# Substitutions in a minibinder against a phage gp6-like head-tail connector protein

The target was the phage gp6-like head-tail connector protein from Rhodobacterales.

Target sequence: MALTLIPPPVSTPVDLAQLRAHLRLEEGDDTEYLQHCLDVAIAQFDGDDGELGRALIAQSWRESFPWVPAAGGSVELSLSPVSSVLKVEVFNLAGDWDEVPGSAVELFEVGGRSYVSAAAWPRPGRQRAPLRIEYVAGYGAAASAVPRPIGHAILLFAAHLYKAREPVVFDAKPVEVPLSISRLVANYKTWWR

Starting binder sequence: VRLLVDVSYYGDEEDVEDAKRALERLRREYDIPEDWIFVVHLGVDDDDGDPVPRRVFLDSKDPRAERIRERLMELVREALRERRRR

In silico complex, binder last:
């Protein structure tokens, strides 16, 4: 399955001012590097490449699927929580995207996972990625909507990255998330065995 | 009560209908709350290649929830096998 972000979120779950205050840094000190650490920390927990399977600030994604479900079947969306489904489209024989009407589509949240169901799915006109779904995922538009343990984990990890600074090799070596930080977000991970 | 049949790995329209019949059998055995949602993931048995319920999920704190979830899984398995014997 392939995901594409459309458009970027309008705010961030943790901002630079919060990180500066946590580190007790003056405004203007190390701004570029501090922003880099914050961006890395956010990416660790947010979106398709994040470790939680979640979008944090509300953001729109298009997810492509390698099949179209059988009649009466459902598909699971990769990112949660999902607040709305924007479009469901199936590629037809004419080479165009047919939209499944919104009235024929239902969104369900079960156990922190989101499912899209339809009574009938159009027949696909191609084998490669014949189904795509656009949806809004995230906890809300403002940082205050993001669960505090996740926001705090981002803050701590950004600070950890800043303090672990090495003169020449920081970007050459992935920095592992400390166990104490990983435990803050453990309940928000969406993986199942 | 709702039934979501996730066909990520396996399942056709007849398998979805078998799962629906299994839910109707379950409702004759238990008084199922209207707000429950079951998710059934269909798959293929590793040993004989027959369709099986890979997972049944129910997000409920009701103390009966685990027993009822397991019973639905049994009923789905039975319904899938009954159709194949015909």
């Amino acid at each position: 399955m392939a995901l594409t972000l459309i458009p970027p979120p309008v705010s961030t779950p943790v901002d630079l001012a919060q990180l500066r205050a946590h580190l007790r840094l003056e405004e203007g000190d190390d701004t570029e590097y501090l922003q880099h650490c914050l961006d890395v920390a956010i990416a660790q927990f947010d979106g398709d490449d994040g470790e939680l399977g979640r979008a944090l600030i509300a953001q729109s994604w298009r997810e492509s699927f390698p099949w179209v479900p059988a009649a009466g079947g459902s598909v699971e969306l990769s990112l949660s929580p999902v607040s709305s489904v924007l479009k469901v489209e199936v590629f037809n024989l004419a080479g165009d995207w047919d939209e499944v009407p919104g009235s024929a589509v239902e969104l369900f949240e079960v156990g922190g996972r989101s499912y899209v169901s339809a009574a009938a799915w159009p027949r696909p006109g191609r084998q490669r990625a014949p189904l795509r779904i656009e949806y809004v995922a995230g906890y809300g538009a403002a940082a205050s909507a993001v669960p505090r343990p996740i926001g705090h984990a981002i803050l701590l990890f950004a600070a950890h990255l800043y303090k672990a600074r090495e003169p020449v090799v920081f970007d050459a070596k992935p920095v592992e998330v400390p166990l104490s930080i990983s435990r803050l977000v453990a309940n928000y991970k969406t993986w199942w065995r | 009560v709702r039934l979501l049949v996730d066909v990520s790995y396996y399942g056709d329209e007849e398998d979805v209908e078998d799962a629906k019949r299994a839910l109707e059998r379950l409702r004759r055995e238990y008084d199922i709350p209207e707000d429950w949602i079951f998710v059934v993931h269909l798959g293929v048995d590793d040993d004989d290649g027959d369709p099986v319920p890979r997972r049944v999920f129910l997000d409920s704190k009701d103390p009966r929830a685990e027993r009822i979830r397991e019973r639905l899984m049994e009923l789905v398995r039975e319904a899938l096998r009954e159709r194949r014997r015909r």

All structures and binding effects described here were predicted by computer, not measured in the lab.

## 1. D6N

Asp6, on the binder's first strand, lay close to target Glu76, putting like charges side by side. The first variant replaced it with asparagine.

The modelled interface improved, and D6N became part of the baseline. Asn6 only brushed target Ser74, Val75, Glu76 and Tyr115. Elsewhere, binder Val5 gained a backbone hydrogen bond to target Ser74 and binder Phe57 met target Trp192, while binder Val7 stopped packing against target Pro69. Asparagine has nearly the shape of aspartate but no charge, so relief of the repulsion is the likeliest explanation.

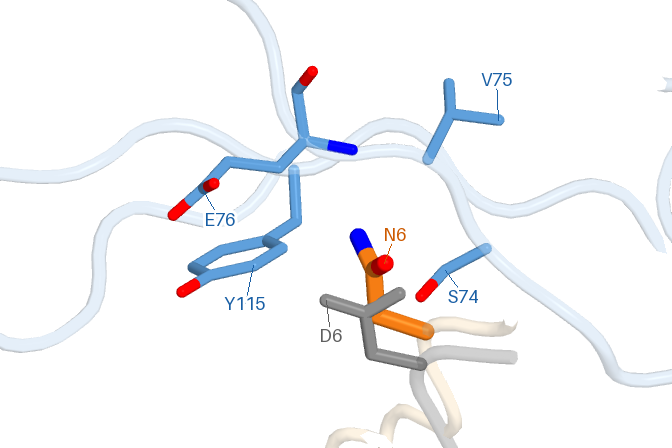
D6N is shown with the old side chain in gray, the new one in orange, and target Ser74, Val75, Glu76 and Tyr115 in blue. Here and below, any dashes link polar atoms that lie close in one sampled model; the text goes by what most predictions agree on, which may be fewer bonds.

## 2. N6K

The same binder position was changed again, to lysine. Asn6 had been in light contact with the target's Ser74 to Glu76 stretch and with its Tyr115.

This time the modelled interface deteriorated sharply, so Asn6 stayed. The binder could no longer be placed with confidence, which left no reliable contacts to read. A positive charge near target Glu76 looks attractive on paper, but lysine is also long and flexible, and it may not have fitted a space that accommodated the shorter aspartate and asparagine.

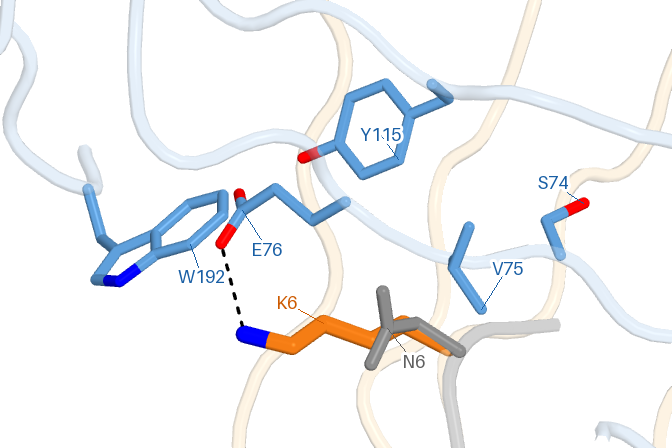
N6K is drawn with target Ser74, Val75, Glu76, Tyr115 and Trp192.

## 3. V7W

Val7, next along the binder's first strand, made only glancing contact with target Trp67 and Ser74. It was replaced with tryptophan.

A large improvement in the modelled interface followed, and V7W joined D6N in the baseline. Trp7 lay against Pro69, Ala70 and Gly73 in a target loop, and binder Tyr9 picked up a backbone hydrogen bond to target Trp67. Small residues leave a loop's surface accessible, and a side chain extending farther than valine probably suited this one better. The gain did not establish that an aromatic ring was required.

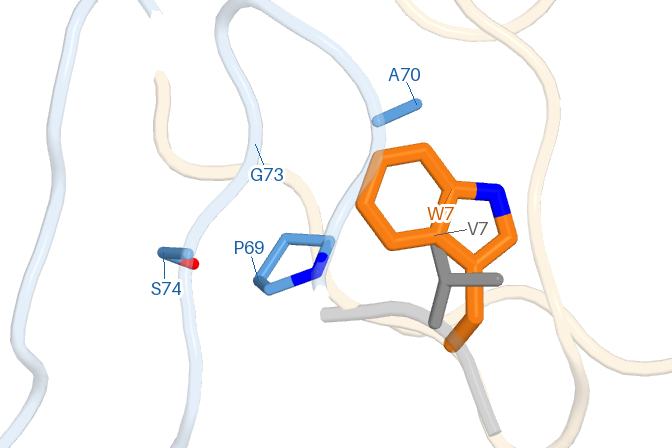
V7W appears beside target Pro69, Ala70, Gly73 and Ser74.

## 4. D12Y

This variant put tyrosine in place of Asp12, a binder loop residue that grazed target Ala70.

The modelled interface was essentially unchanged, and the baseline kept Asp12. Tyrosine grazed the same alanine and did no more. The position probably lay too far out on the rim for a larger side chain to bury useful surface.

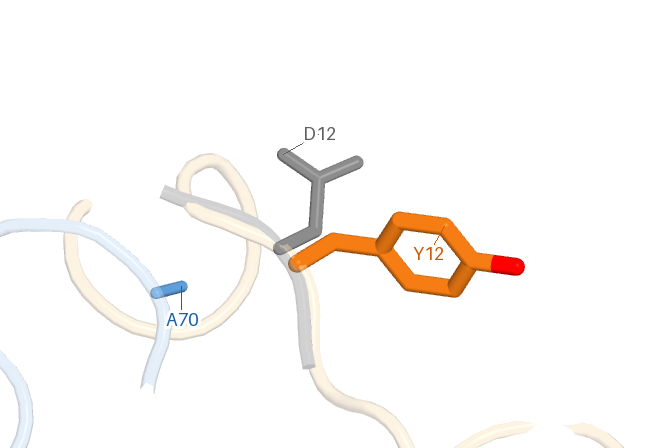
D12Y is shown with target Ala70.

## 5. V5T and V39M

Two binder valines were changed together, Val5 to threonine and Val39 to methionine. Val5, on the first strand, was hydrogen-bonded to target Ser74, including backbone to backbone. Val39, on the second strand, rested against target Val110 and Tyr115.

The modelled interface deteriorated severely, and neither substitution was kept. The prediction gave no trustworthy binding position. Threonine retains valine's branched shape but adds a hydroxyl, which might have disturbed the packing that held the strand in place. Methionine is longer and might have crowded the target. Either or both could have been responsible.

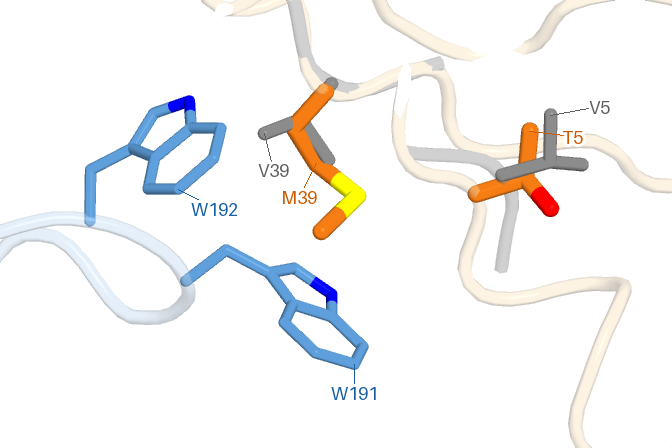
V39M and V5T are shown with target Trp191 and Trp192, the old binder superimposed on the new pose.

## 6. L4I

Leu4, on the binder's first strand, sat against the aromatic rings of target Phe108 and Tyr115. It was exchanged for its isomer, isoleucine.

Small as the substitution was, the modelled interface deteriorated greatly, and Leu4 was retained. The binder's placement became uncertain. Isoleucine is similarly hydrophobic but branches one carbon closer to the backbone, which suggests that this aromatic patch called for a particular shape as well as a nonpolar side chain.

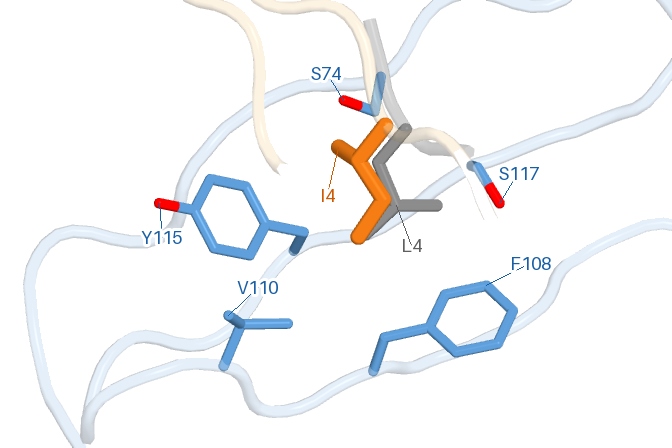
L4I is drawn among target Ser74, Phe108, Val110, Tyr115 and Ser117.

## 7. R2K and E13G

Arg2, on the binder's first strand, formed a salt bridge with target Glu106 and leaned on target Phe108. Glu13, in the binder's first helix, packed against target Ala71. They became lysine and glycine, respectively.

Together they left the modelled interface about where it was, and neither was carried forward. Lys2 preserved both the salt bridge and the packing, as might be expected of another long, positive side chain. Gly13 only skimmed target Ala70 and Ala71. The glutamate's packing therefore seemed to matter little, although opposing effects of the two substitutions could not be excluded.

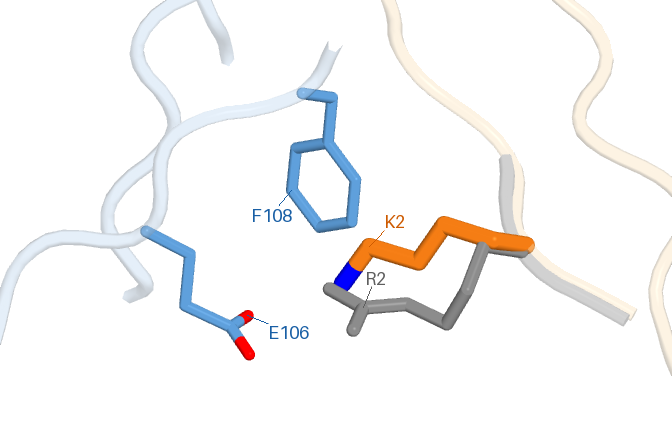
R2K is shown with target Glu106 and Phe108.

## 8. L4W and E13I

Here binder Leu4, which lay against target Phe108 and Tyr115, became tryptophan. Binder Glu13, in contact with target Ala71, became isoleucine.

There was a steep deterioration in the modelled interface, and the baseline stood. No dependable arrangement of the two chains emerged. Given the result of L4I and the apparent tolerance of position 13, an oversized residue at position 4 was the more plausible cause, but this variant did not isolate it.

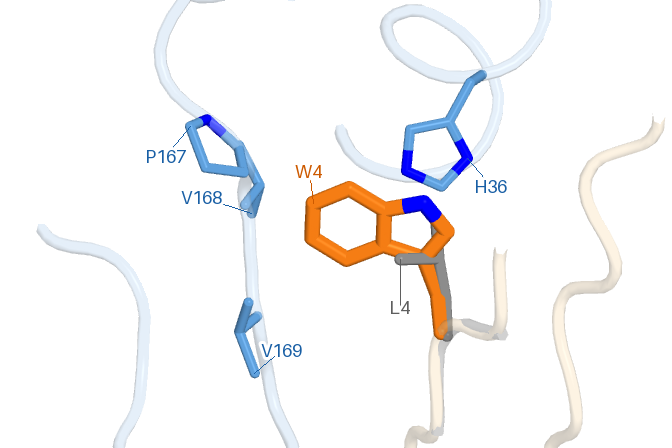
L4W is shown with target His36, Pro167, Val168 and Val169, the old binder overlaid on the new pose.

## 9. V39K and F57V

Lysine replaced binder Val39, which packed against target Val110 and Tyr115. At the same time, valine replaced Phe57 on the binder's third strand, a residue that in this baseline only lightly touched target Tyr115 and Trp192.

The modelled interface deteriorated heavily, and both substitutions were dropped. With the binder's position unreliable, any explanation rests on chemistry alone. Burying a lysine against a largely nonpolar patch would be costly, and valine at position 57 may have been too short to reach the target.

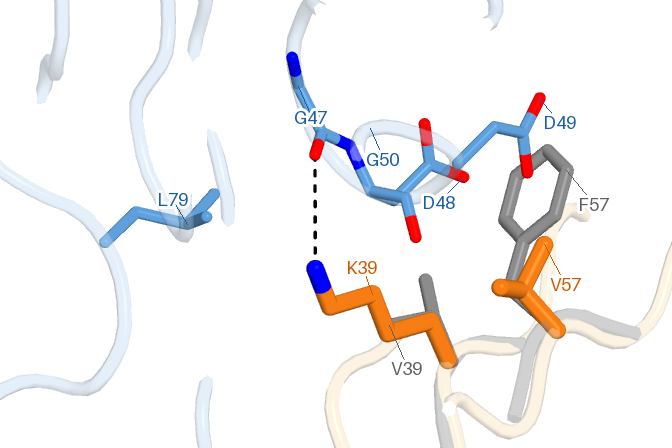
V39K and F57V appear with target Gly47, Asp48, Asp49, Gly50 and Leu79, the old binder aligned to the new pose.

## 10. W7T and F57Q

Binder Trp7, which covered target Pro69, Ala70 and Gly73, was changed to threonine. Binder Phe57, loosely touching target Tyr115 and Trp192, was changed to glutamine.

The modelled interface deteriorated, so the baseline kept both aromatic residues. Thr7 made backbone hydrogen bonds with target Trp67 and Ser74, and Gln57 hydrogen-bonded to target Tyr115. Binder His41 also came to rest on that tyrosine, while binder Tyr9 lost its bond to target Trp67. The new polar contacts may have failed to make up for the lost packing on the target loop, since hydrogen bonds at an interface largely replace those already made with water. The share of each substitution remained unknown.

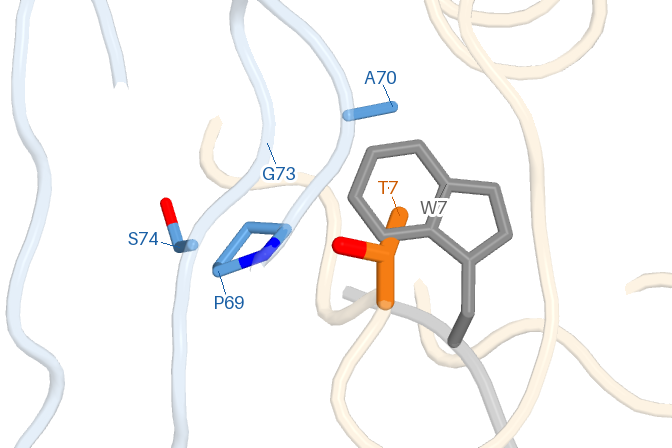
W7T is drawn with target Pro69, Ala70, Gly73 and Ser74.

## 11. Y10P and F57L

Tyr10, in the loop after the binder's first strand, packed against target Trp67 and was replaced with proline. Binder Phe57, still in slight contact with target Tyr115 and Trp192, was replaced with leucine.

With this pair the modelled interface improved, and both entered the baseline. Pro10 kept the contact with target Trp67, and Leu57 settled against target Tyr115. Binder Asn6 gained a hydrogen bond to the backbone of target Ser74, and binder Arg55 packed against target Trp191. Binder Tyr9 lost its bond to target Trp67, and binder Asp59 its packing against target Gly111.

Proline may have stiffened the loop while offering its ring to the tryptophan, and leucine may have fitted beside the tyrosine more neatly than phenylalanine. Neither was tested alone, so the credit belongs to the pair.

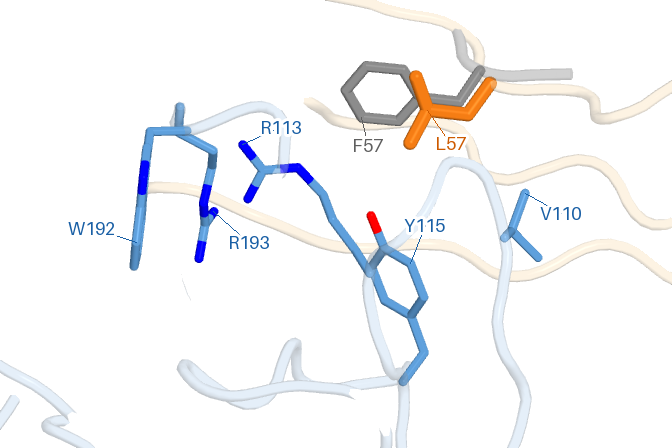
F57L is shown with target Val110, Arg113, Tyr115, Trp192 and Arg193.

## 12. D59E

Asp59, in a binder loop, rested on target Val110 and hydrogen-bonded to the backbone of target Gly111. Glutamate lengthened it by one carbon.

The modelled interface held steady, and Asp59 remained. Glu59 kept the hydrogen bond and packed against target Gly111 instead of Val110, while binder Arg55 lost its packing with target Trp191. Either acid could apparently reach the exposed backbone of this turn.

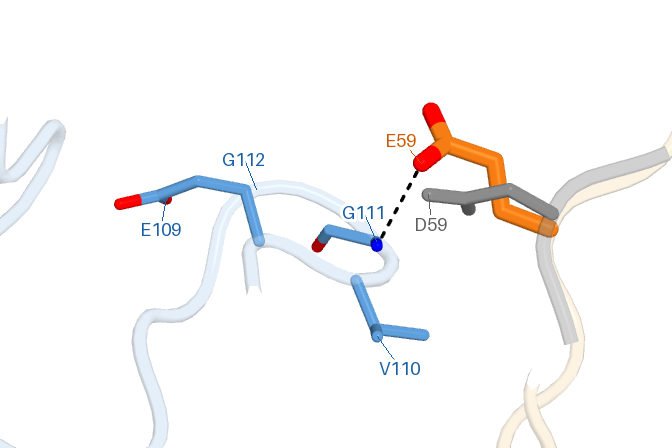
D59E appears alongside target Glu109, Val110, Gly111 and Gly112.

## 13. W7L

In the current baseline, binder Trp7 lay against target Ala70 and Gly73. This variant put leucine there.

No appreciable change in the modelled interface resulted, and Trp7 was kept. Leu7 merely brushed target Trp67 and Ala70. Binder Leu57 gained packing with target Trp192, and binder Arg55 lost it with target Trp191. The contacts did not explain why leucine matched tryptophan when valine, in an earlier baseline, had fallen far short. Its extra length or its lack of branching next to the backbone may have been enough.

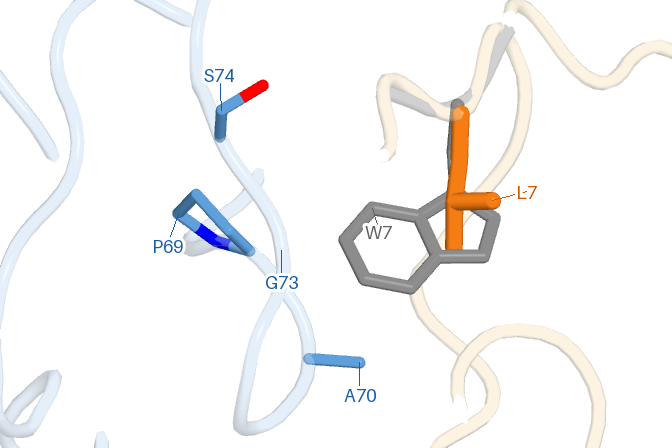
W7L is shown with target Pro69, Ala70, Gly73 and Ser74.

## 14. E13Y

Binder Glu13, the helix residue against target Ala71, was changed to tyrosine.

The modelled interface neither improved nor deteriorated noticeably, and the substitution was not adopted. Tyr13 packed against the same alanine. Again binder Leu57 picked up target Trp192 as binder Arg55 came off target Trp191. A small alanine probably offered little additional surface for a ring to cover, in keeping with the earlier tolerance of glycine here.

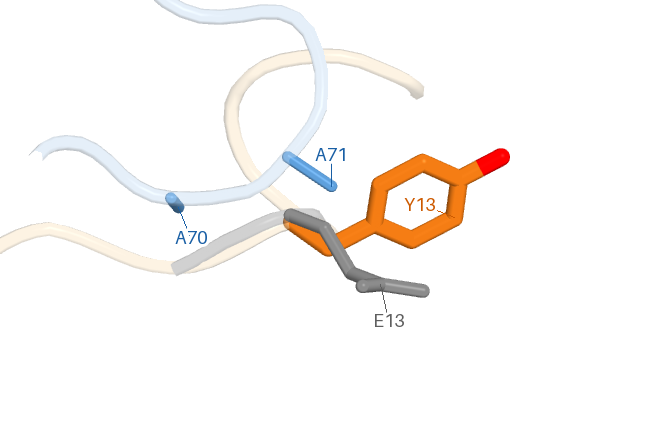
E13Y is drawn next to target Ala70 and Ala71.

## 15. Y9I

Tyr9, in a binder loop, by now had only marginal contact with target Trp67. It was replaced with isoleucine.

The modelled interface stayed much the same, and the baseline kept Tyr9. Ile9 touched the tryptophan just as lightly, and binder Arg55 again lost its packing against target Trp191. Neither that contact nor the side chain at position 9 seemed to contribute much.

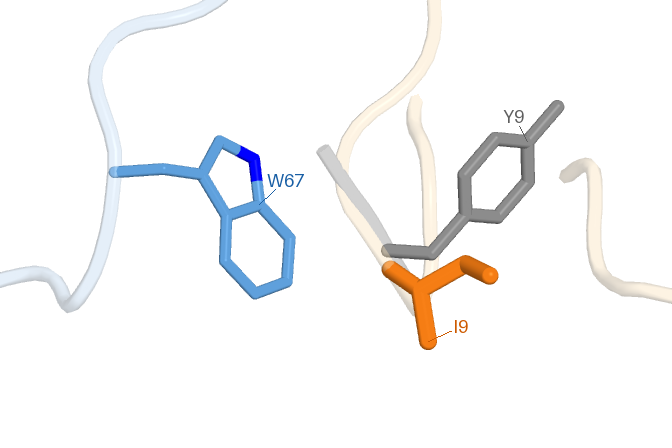
Y9I is shown with target Trp67.

## The resulting design

The best design overall was variant 11, carrying D6N, V7W, Y10P and F57L. Its modelled interface was greatly improved over the start and was predicted with confidence.

Final binder sequence: VRLLVNWSYPGDEEDVEDAKRALERLRREYDIPEDWIFVVHLGVDDDDGDPVPRRVLLDSKDPRAERIRERLMELVREALRERRRR

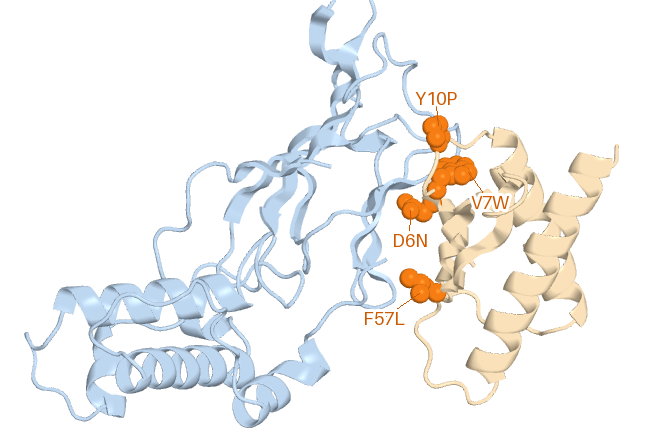
The whole final complex is shown with the target in pale blue, the binder in pale orange, and side chains that differ from the start as orange spheres.

## What this target wants from a binder

The predictions favored a binder strand paired with the target's backbone, through binder Val5 and target Ser74. Along that strand, they favored leucine at position 4 against target Phe108 and Tyr115, and a compact, neutral asparagine at position 6 near target Glu76. Position 7 did best with a sizeable hydrophobic residue, tryptophan or leucine, facing the target loop around Ala70. At position 2, either arginine or lysine reached target Glu106.

Target Val110 and Tyr115 were covered by a mostly nonpolar face made of binder Ile37, Val39 and Leu57, with binder His41 hydrogen-bonding to the tyrosine. Leu57 was favored jointly with binder Pro10, which lay against target Trp67. Either acid at binder position 59 bonded to the backbone of target Gly111, and binder positions 9, 12 and 13 tolerated changes without predicted gain.

The predictions argued against aspartate and especially lysine at binder position 6, isoleucine at position 4, and valine at position 7. Tryptophan at 4, threonine at 5 or 7, methionine or lysine at 39, and valine or glutamine at 57 also deserve caution, though each was seen only alongside another substitution.